# Tuning a Nanobody Against Ribosomal Protein bS20, One Side Chain at a Time

The target is small ribosomal subunit protein bS20 from the Terrabacteria group.

Target sequence: MPNIKSAIKRVKTNASANAQNSHTKSTMRTAVKKAENASLNNEENAKELLQSAIKQVDKAASKGLIHKNTAARKKAQLMKKA

Starting nanobody, with each chain numbered sequentially from its first residue: QVQLQESGGGLVQAGGSLRLSCAASGRTFSIQQIGWFRQAPGTEREFVAAITWSSGSTYYADSVKGRFTISIDKAKNTVYLQMNSLKPEDTAVYYCAALARLSSSGYGVYWGQGTQVTVSS

Backbone model:
Amino acid sequence: MPNIKSAIKRVKTNASANAQNSHTKSTMRTAVKKAENASLNNEENAKELLQSAIKQVDKAASKGLIHKNTAARKKAQLMKKA
Amino acid sequence: QVQLQESGGGLVQAGGSLRLSCAASGRTFSIQQIGWFRQAPGTEREFVAAITWSSGSTYYADSVKGRFTISIDKAKNTVYLQMNSLKPEDTAVYYCAALARLSSSGYGVYWGQGTQVTVSS
Repeated sequence: MPNIKSAIKRVKTNASANAQNSHTKSTMRTAVKKAENASLNNEENAKELLQSAIKQVDKAASKGLIHKNTAARKKAQLMKKA
Repeated sequence: QVQLQESGGGLVQAGGSLRLSCAASGRTFSIQQIGWFRQAPGTEREFVAAITWSSGSTYYADSVKGRFTISIDKAKNTVYLQMNSLKPEDTAVYYCAALARLSSSGYGVYWGQGTQVTVSS
């Protein structure tokens, strides 16, 4: 019966959209944590990680996953580490 | 490249006021936000206040809310920090910093040289 494959496809499509949004927020949080830790430990790549973290914060804000005020606050904290 | 120059620091008695200025020059069109930070000897640099260049939206550290006001004069490319009800704990070197967009995916953080604020009891 092909109807089971169609139902599975619809469930996978909804789960994929939710997973992408969760992945974007998780990637942002991980990037921020990595940048902060690298700065605290004076790692050679701290500046590069700060760049990546700011990019991920802006990406999450542009997708509406965090408020623009939250994005501005996170960027200010990252600027402190630069 | 963005260049920042702080001014307005000095010695003031507790309860007094000072206004700091942060004059920006260079590629000022690229600035996304300006923040004020401070550092006392033997401590980590602390966030004080920030303002978004385009919208004028502000954000403050809890320790300065109600006492400090950040503002912007876009025509002069200058950000101000009005500091009222100053306490000895506010004694620090104050820095302004700019977050600027350099290209499609790049960002730069540019710091001023700092201005000393000393609050005597």

Every structure here is modelled, and every effect on binding is a computed judgement of the interface, not a laboratory measurement.

## CDR2 and the end of CDR3

Trial 1 makes the edit S57W in the starting design. The predicted effect on affinity is an improvement over the template. Position 57 is in CDR2, where the binder's serine has no steady contact with the target. The tryptophan packs against the target's N69, A72 and R73, and the binder's Q32 gains a hydrogen bond to the target's K75. A broad aromatic side chain probably helps by covering surface that serine leaves bare. S57W is carried forward into the template.

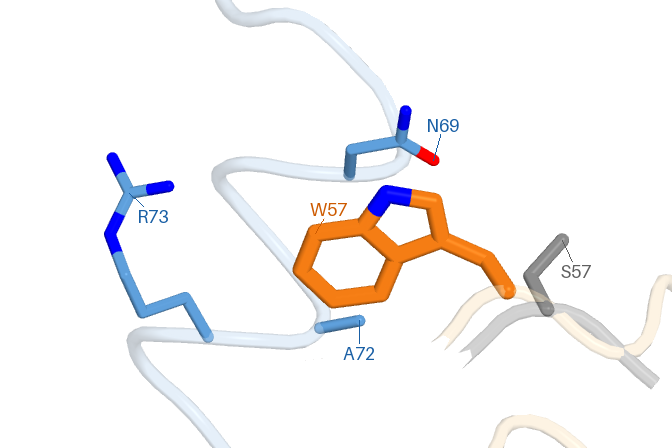
Close-up of S57W, with the old side chain in gray, the new one in orange and target residues N69, A72 and R73 in blue. Throughout, dashed lines are the polar contacts of just the one model drawn; the discussion ignores those that don't recur across predictions.

Trial 2 makes the edit V109L. It is predicted to leave the binder much less potent against the target than the template is. V109 sits late in CDR3 and packs on the target's M79 and A82. With leucine there, the model no longer settles on a binding arrangement it can trust, so the new contacts can't be read. Leucine is as nonpolar as valine but larger, so the space may be tightly sized. The template keeps V109.

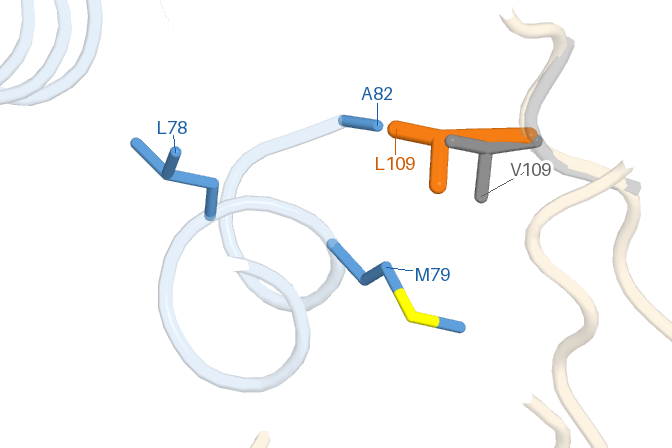
V109L laid onto the earlier design's pose, with target residues L78, M79 and A82.

Trial 3 makes the edit Y59R. The modelled complex shows badly impaired binding. Y59, in CDR2, packs on the target's R73 in the template. The arginine variant yields no dependable placement on the target. Putting a positive charge where the binder meets a positively charged residue likely invites repulsion. Y59 stays.

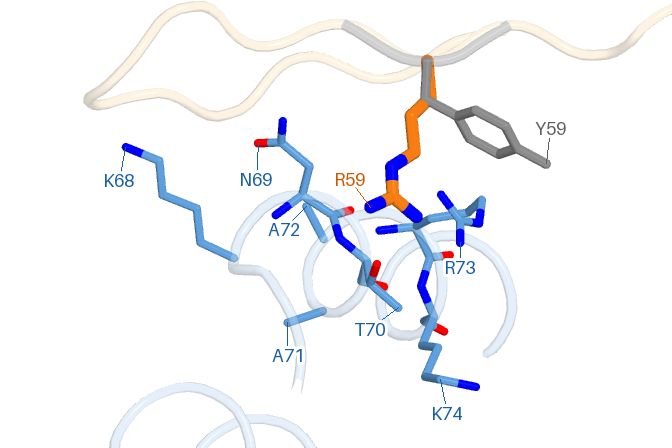
Y59R laid onto the earlier design's pose, with target residues K68, N69, T70, A71, A72, R73 and K74.

## The CDR3 loop

Trial 4 makes the edit V109T. Of the two, the predicted better binder is the template, by a wide margin. Threonine is close to valine in size but brings a polar hydroxyl to a spot where valine packs on the target's M79 and A82. The model again fails to commit to a pose. The likely problem is polarity in nonpolar surroundings. V109 remains.

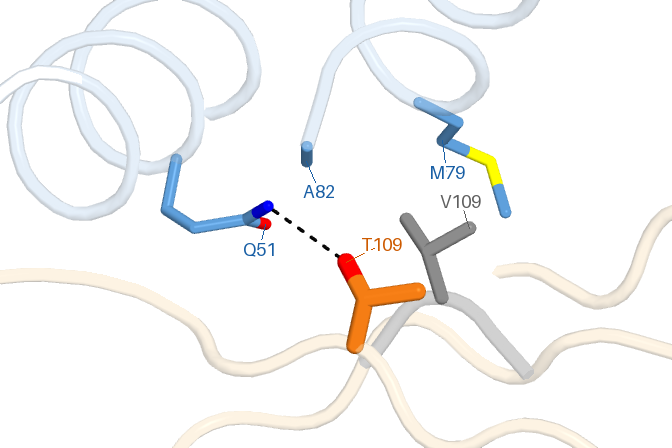
Close-up of V109T, with target residues Q51, M79 and A82.

Trial 5 makes the edit L99E. The short version: much worse binding is expected. L99 is in CDR3 and packs on the target's I54, K75 and M79. Glutamate could in principle attract the lysine, yet the variant has no reliable modelled pose. A plausible reason is that a charged side chain is a poor partner for I54 and M79, whatever it might offer K75. The template keeps L99.

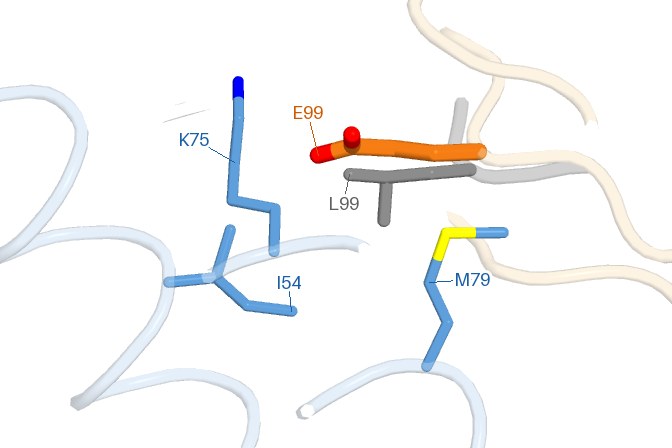
L99E laid onto the earlier design's pose, with target residues I54, K75 and M79.

Trial 6 makes the edit L99I. The predicted effect on affinity is a decline from the template. Isoleucine still packs on the target's I54, K75 and M79, so the difference shows up around it. The binder's Q33 loses its hydrogen bond to the backbone of A72 and its packing on M79, and the backbone of Y107 loses its hydrogen bond to Q51. There are gains as well: F37 packs on A76, E44 forms a salt bridge with K80, and the backbone of R45 hydrogen-bonds to K80. They don't appear to compensate. Isoleucine's different shape may unsettle its neighbours, and L99 is retained.

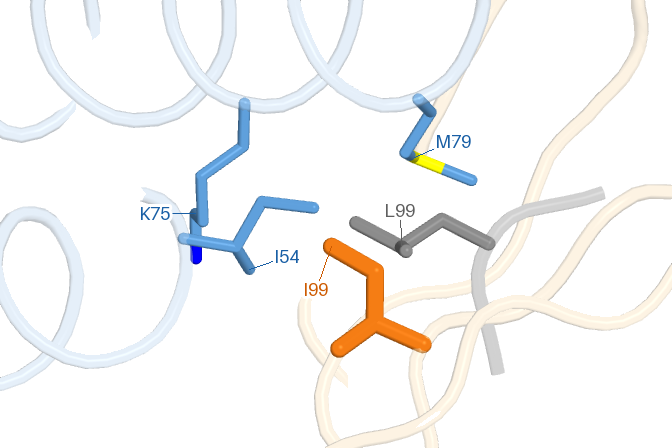
Close-up of L99I, with target residues I54, K75 and M79.

Trial 7 makes the edit A98E. It is predicted to make the binder less potent than the template. A98, next to L99 in CDR3, only grazes the target's M79, and the glutamate does no more. Elsewhere, the binder's W111 loses its hydrogen bond to the backbone of A82. The contacts don't show how a change at position 98 would cause that loss, so the reason stays open. A98 is kept.

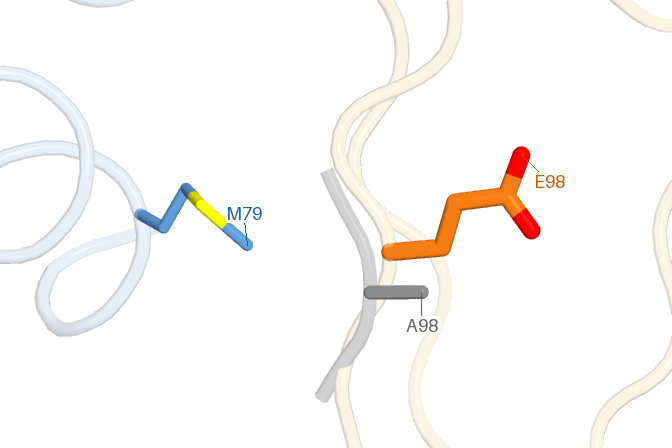
Close-up of A98E, with target residue M79.

Trial 8 makes the edit Y107K. The modelled complex shows severely impaired binding. Y107 is a busy CDR3 residue: its backbone hydrogen-bonds to the target's Q51, while its side chain packs on I54 and K55 and hydrogen-bonds to D58. The lysine variant has no pose worth trusting. Lysine could suit D58, but it gives up the aromatic ring and brings a positive charge close to K55. Y107 stays in the template.

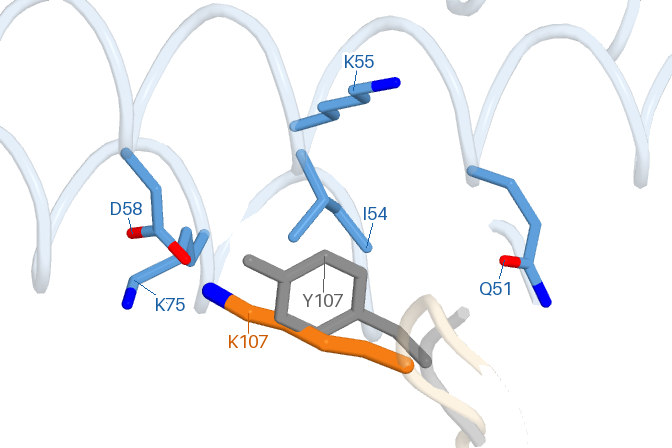
Y107K laid onto the earlier design's pose, with target residues Q51, I54, K55, D58 and K75.

## Position 57, then the far side of CDR3

Trial 9 makes the edit W57L. Of the two, the template is the predicted better binder. Leucine packs on the target's K68 and N69, whereas W57 reaches N69, A72 and R73. The binder's Q33 gains packing on K75, which does not seem to make up the difference. Leucine is nonpolar but smaller and not aromatic, so it probably covers this patch less well. W57 is retained.

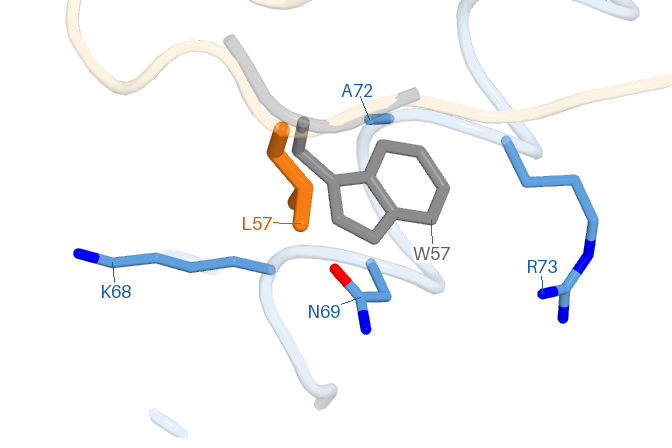
Close-up of W57L, with target residues K68, N69, A72 and R73.

Trial 10 makes the edit Y107T. The short version: much worse binding is likely. Threonine keeps a hydroxyl but loses the aromatic ring that packs on the target's I54 and K55. No convincing bound arrangement emerges from the model. Threonine is probably too small to fill tyrosine's place. The template is unchanged.

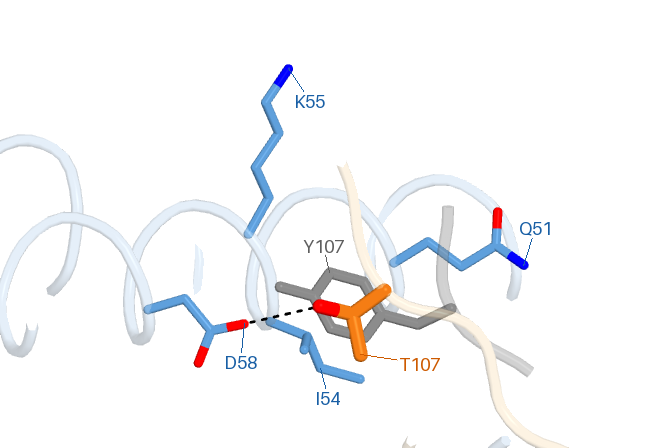
Close-up of Y107T, with target residues Q51, I54, K55 and D58.

Trial 11 makes the edit V109W. The predicted effect on affinity is a steep decline from the template. Tryptophan is nonpolar, as valine is, but far bulkier, and the model can't place the variant with confidence. Beside the target's M79 and A82, the likely fault is sheer size. V109 stays.

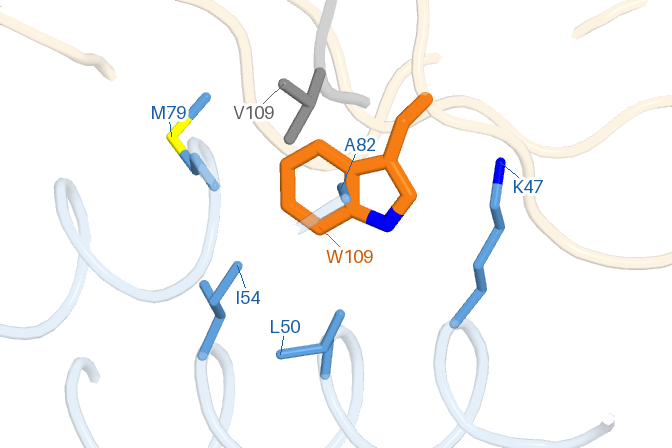
Close-up of V109W, with target residues K47, L50, I54, M79 and A82.

Trial 12 makes the edit Y107Q. It is predicted to leave the binder far less potent than the template. Glutamine is uncharged, longer than threonine and able to hydrogen-bond, yet its pose is no more trustworthy. Hydrogen-bonding ability alone apparently can't replace an aromatic side chain that also packs on the target's I54 and K55. Y107 is kept.

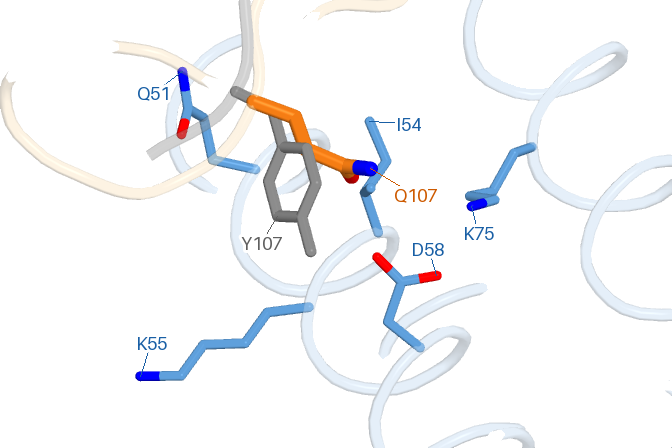
Y107Q laid onto the earlier design's pose, with target residues Q51, I54, K55, D58 and K75.

Trial 13 makes the edit G106Y. The modelled complex shows improved binding. G106, in CDR3, has no side chain to offer and just brushes the target's Q51; the tyrosine packs on that residue. The binder's Q32 also gains a hydrogen bond to D58, and R45 gains packing on K80. Added side-chain surface against Q51 is a reasonable explanation. G106Y joins S57W in the template.

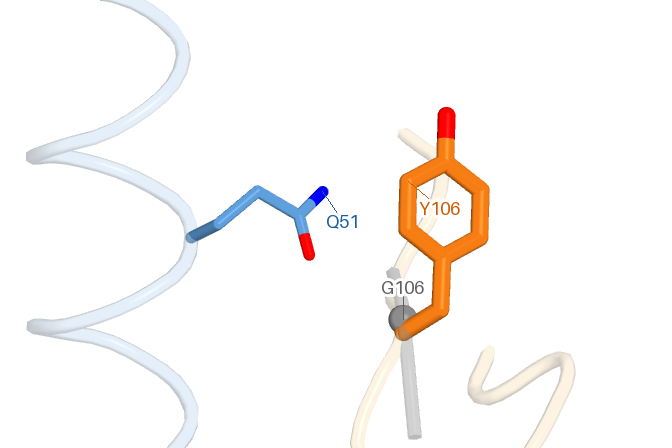
Close-up of G106Y, with target residue Q51.

Trial 14 makes the edit V109N. Of the two, the template is predicted to be by far the better binder. This time the pose can be read: the asparagine still packs on the target's M79 and A82 and even hydrogen-bonds to the backbone of M79. However, the binder's R45 loses its packing on K80, and W111 loses its hydrogen bond to the backbone of A82. Asparagine's polarity probably costs more here than its new bond returns, though the contacts alone don't account for so large a drop. V109 stays.

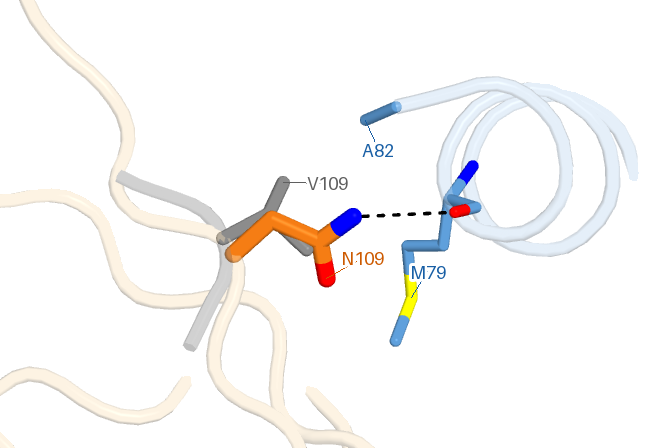
Close-up of V109N, with target residues M79 and A82.

## CDR2 and CDR3 once more

Trial 15 makes the edit Y59F. The short version: better binding is likely. The edit removes only tyrosine's hydroxyl. Y59 packs on the target's R73, while the phenylalanine packs on A72, R73 and A76. A less polar ring probably suits the two alanines better. Y59F is carried forward.

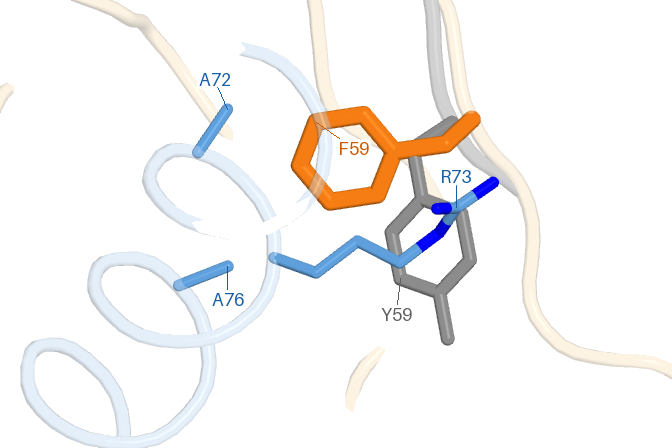
Close-up of Y59F, with target residues A72, R73 and A76.

Trial 16 makes the edit Y107T, now in a template that holds W57, F59 and Y106. The predicted effect on affinity is again a large decline. Here Y107 packs on the target's D58 as well as on I54 and K55, and keeps its hydrogen bonds to Q51 and D58. The threonine variant finds no credible pose. The changes made elsewhere evidently don't relieve the need for a large aromatic residue. Y107 remains.

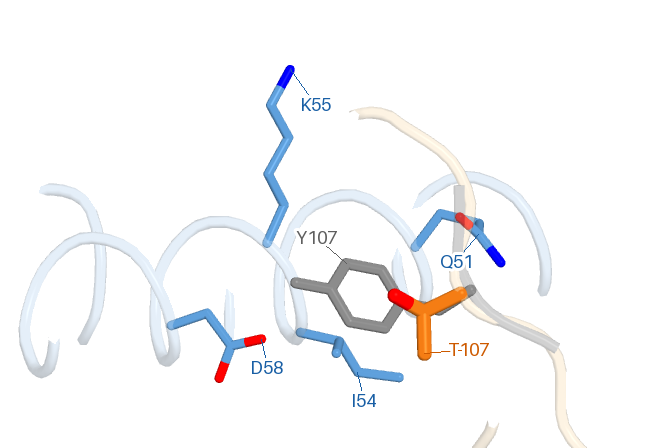
Y107T laid onto the earlier design's pose, with target residues Q51, I54, K55 and D58.

Trial 17 makes the edit F59W. It is predicted to leave the binder about as potent as the template. Tryptophan packs on the same target residues as phenylalanine: A72, R73 and A76. Either nonpolar aromatic ring seems to serve. With no gain predicted, the template keeps F59.

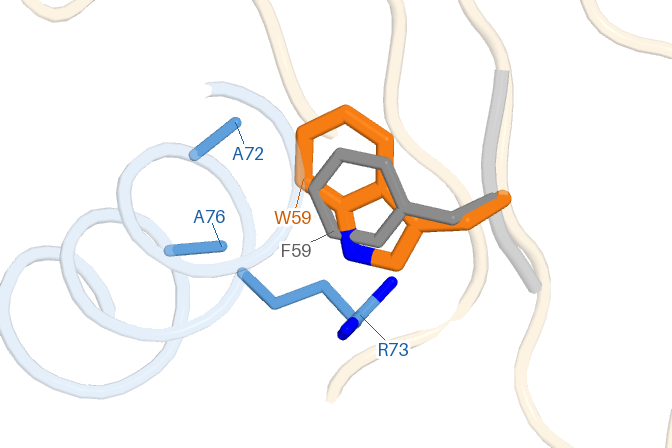
Close-up of F59W, with target residues A72, R73 and A76.

Trial 18 makes the edit W57S, which restores the starting residue. The modelled complex shows impaired binding. Serine hardly meets the target's N69 and loses the packing on A72 and R73; the binder's R45 also lets go of K80. Serine is probably too small to cover this surface. W57 stays.

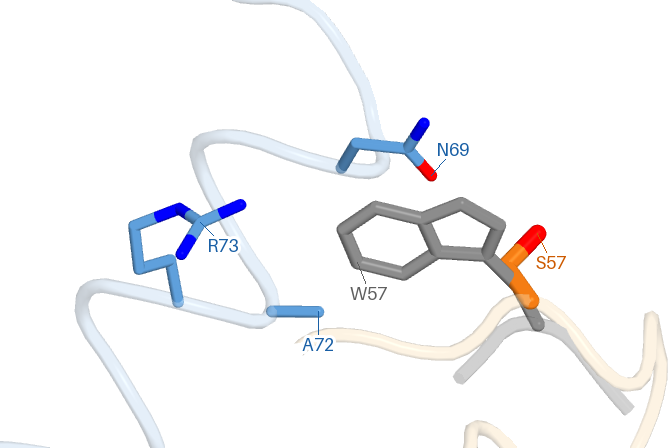
Close-up of W57S, with target residues N69, A72 and R73.

Trial 19 makes the edit Y106L. Of the two, neither is predicted to be the better binder. Leucine makes only slight contact with the target's Q51, and the binder's W111 loses its packing on K80, while S105 gains packing on K55. These shifts may roughly cancel. The template keeps Y106.

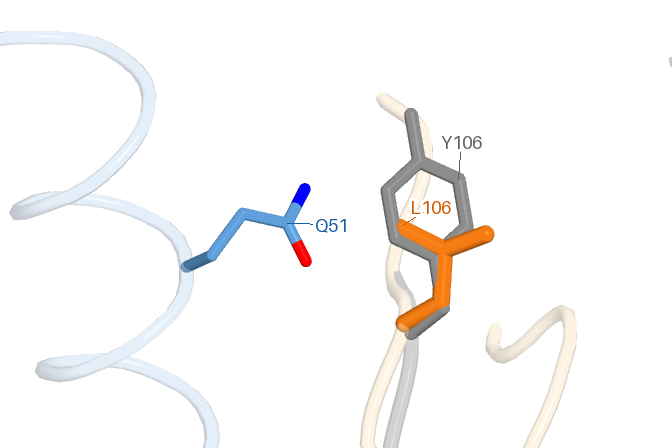
Close-up of Y106L, with target residue Q51.

## The final interface

The best design combines S57W, G106Y and Y59F, and its predicted binding is far better than that of the starting nanobody.

Final nanobody: QVQLQESGGGLVQAGGSLRLSCAASGRTFSIQQIGWFRQAPGTEREFVAAITWSSGWTFYADSVKGRFTISIDKAKNTVYLQMNSLKPEDTAVYYCAALARLSSSYYGVYWGQGTQVTVSS

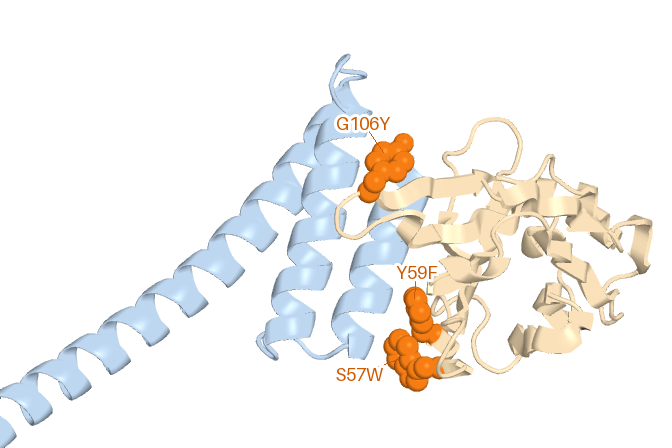
The whole final complex, with the target in pale blue, the binder in pale orange and the side chains that differ from the start as orange spheres.

## What this target wants from a binder

The predictions favor a largely nonpolar, aromatic-rich binding face against target helices that also carry many positive charges. In CDR2, position 57 favors tryptophan over leucine or serine, covering N69, A72 and R73. Position 59 favors a nonpolar aromatic residue, phenylalanine or tryptophan, beside A72, R73 and A76; arginine is best avoided.

In CDR3, position 107 favors tyrosine, which combines ring packing with a hydrogen bond to D58; lysine, threonine and glutamine all fare far worse. Position 109 favors valine beside M79 and A82, with larger nonpolar and polar replacements both predicted to be costly. Position 99 favors leucine: glutamate is strongly disfavored, and even isoleucine falls short. Position 98 is better left as alanine than changed to glutamate, for reasons the contacts leave unclear. Position 106 gains from tyrosine over glycine, but leucine does about as well, so the ring itself may not be essential.

Around these, Q33 hydrogen-bonds to the backbone of A72, and F37, R45, F47 and W111 add framework contacts along A76, M79, K80 and A82. None of these was edited, so their importance is inferred from the modelled contacts alone.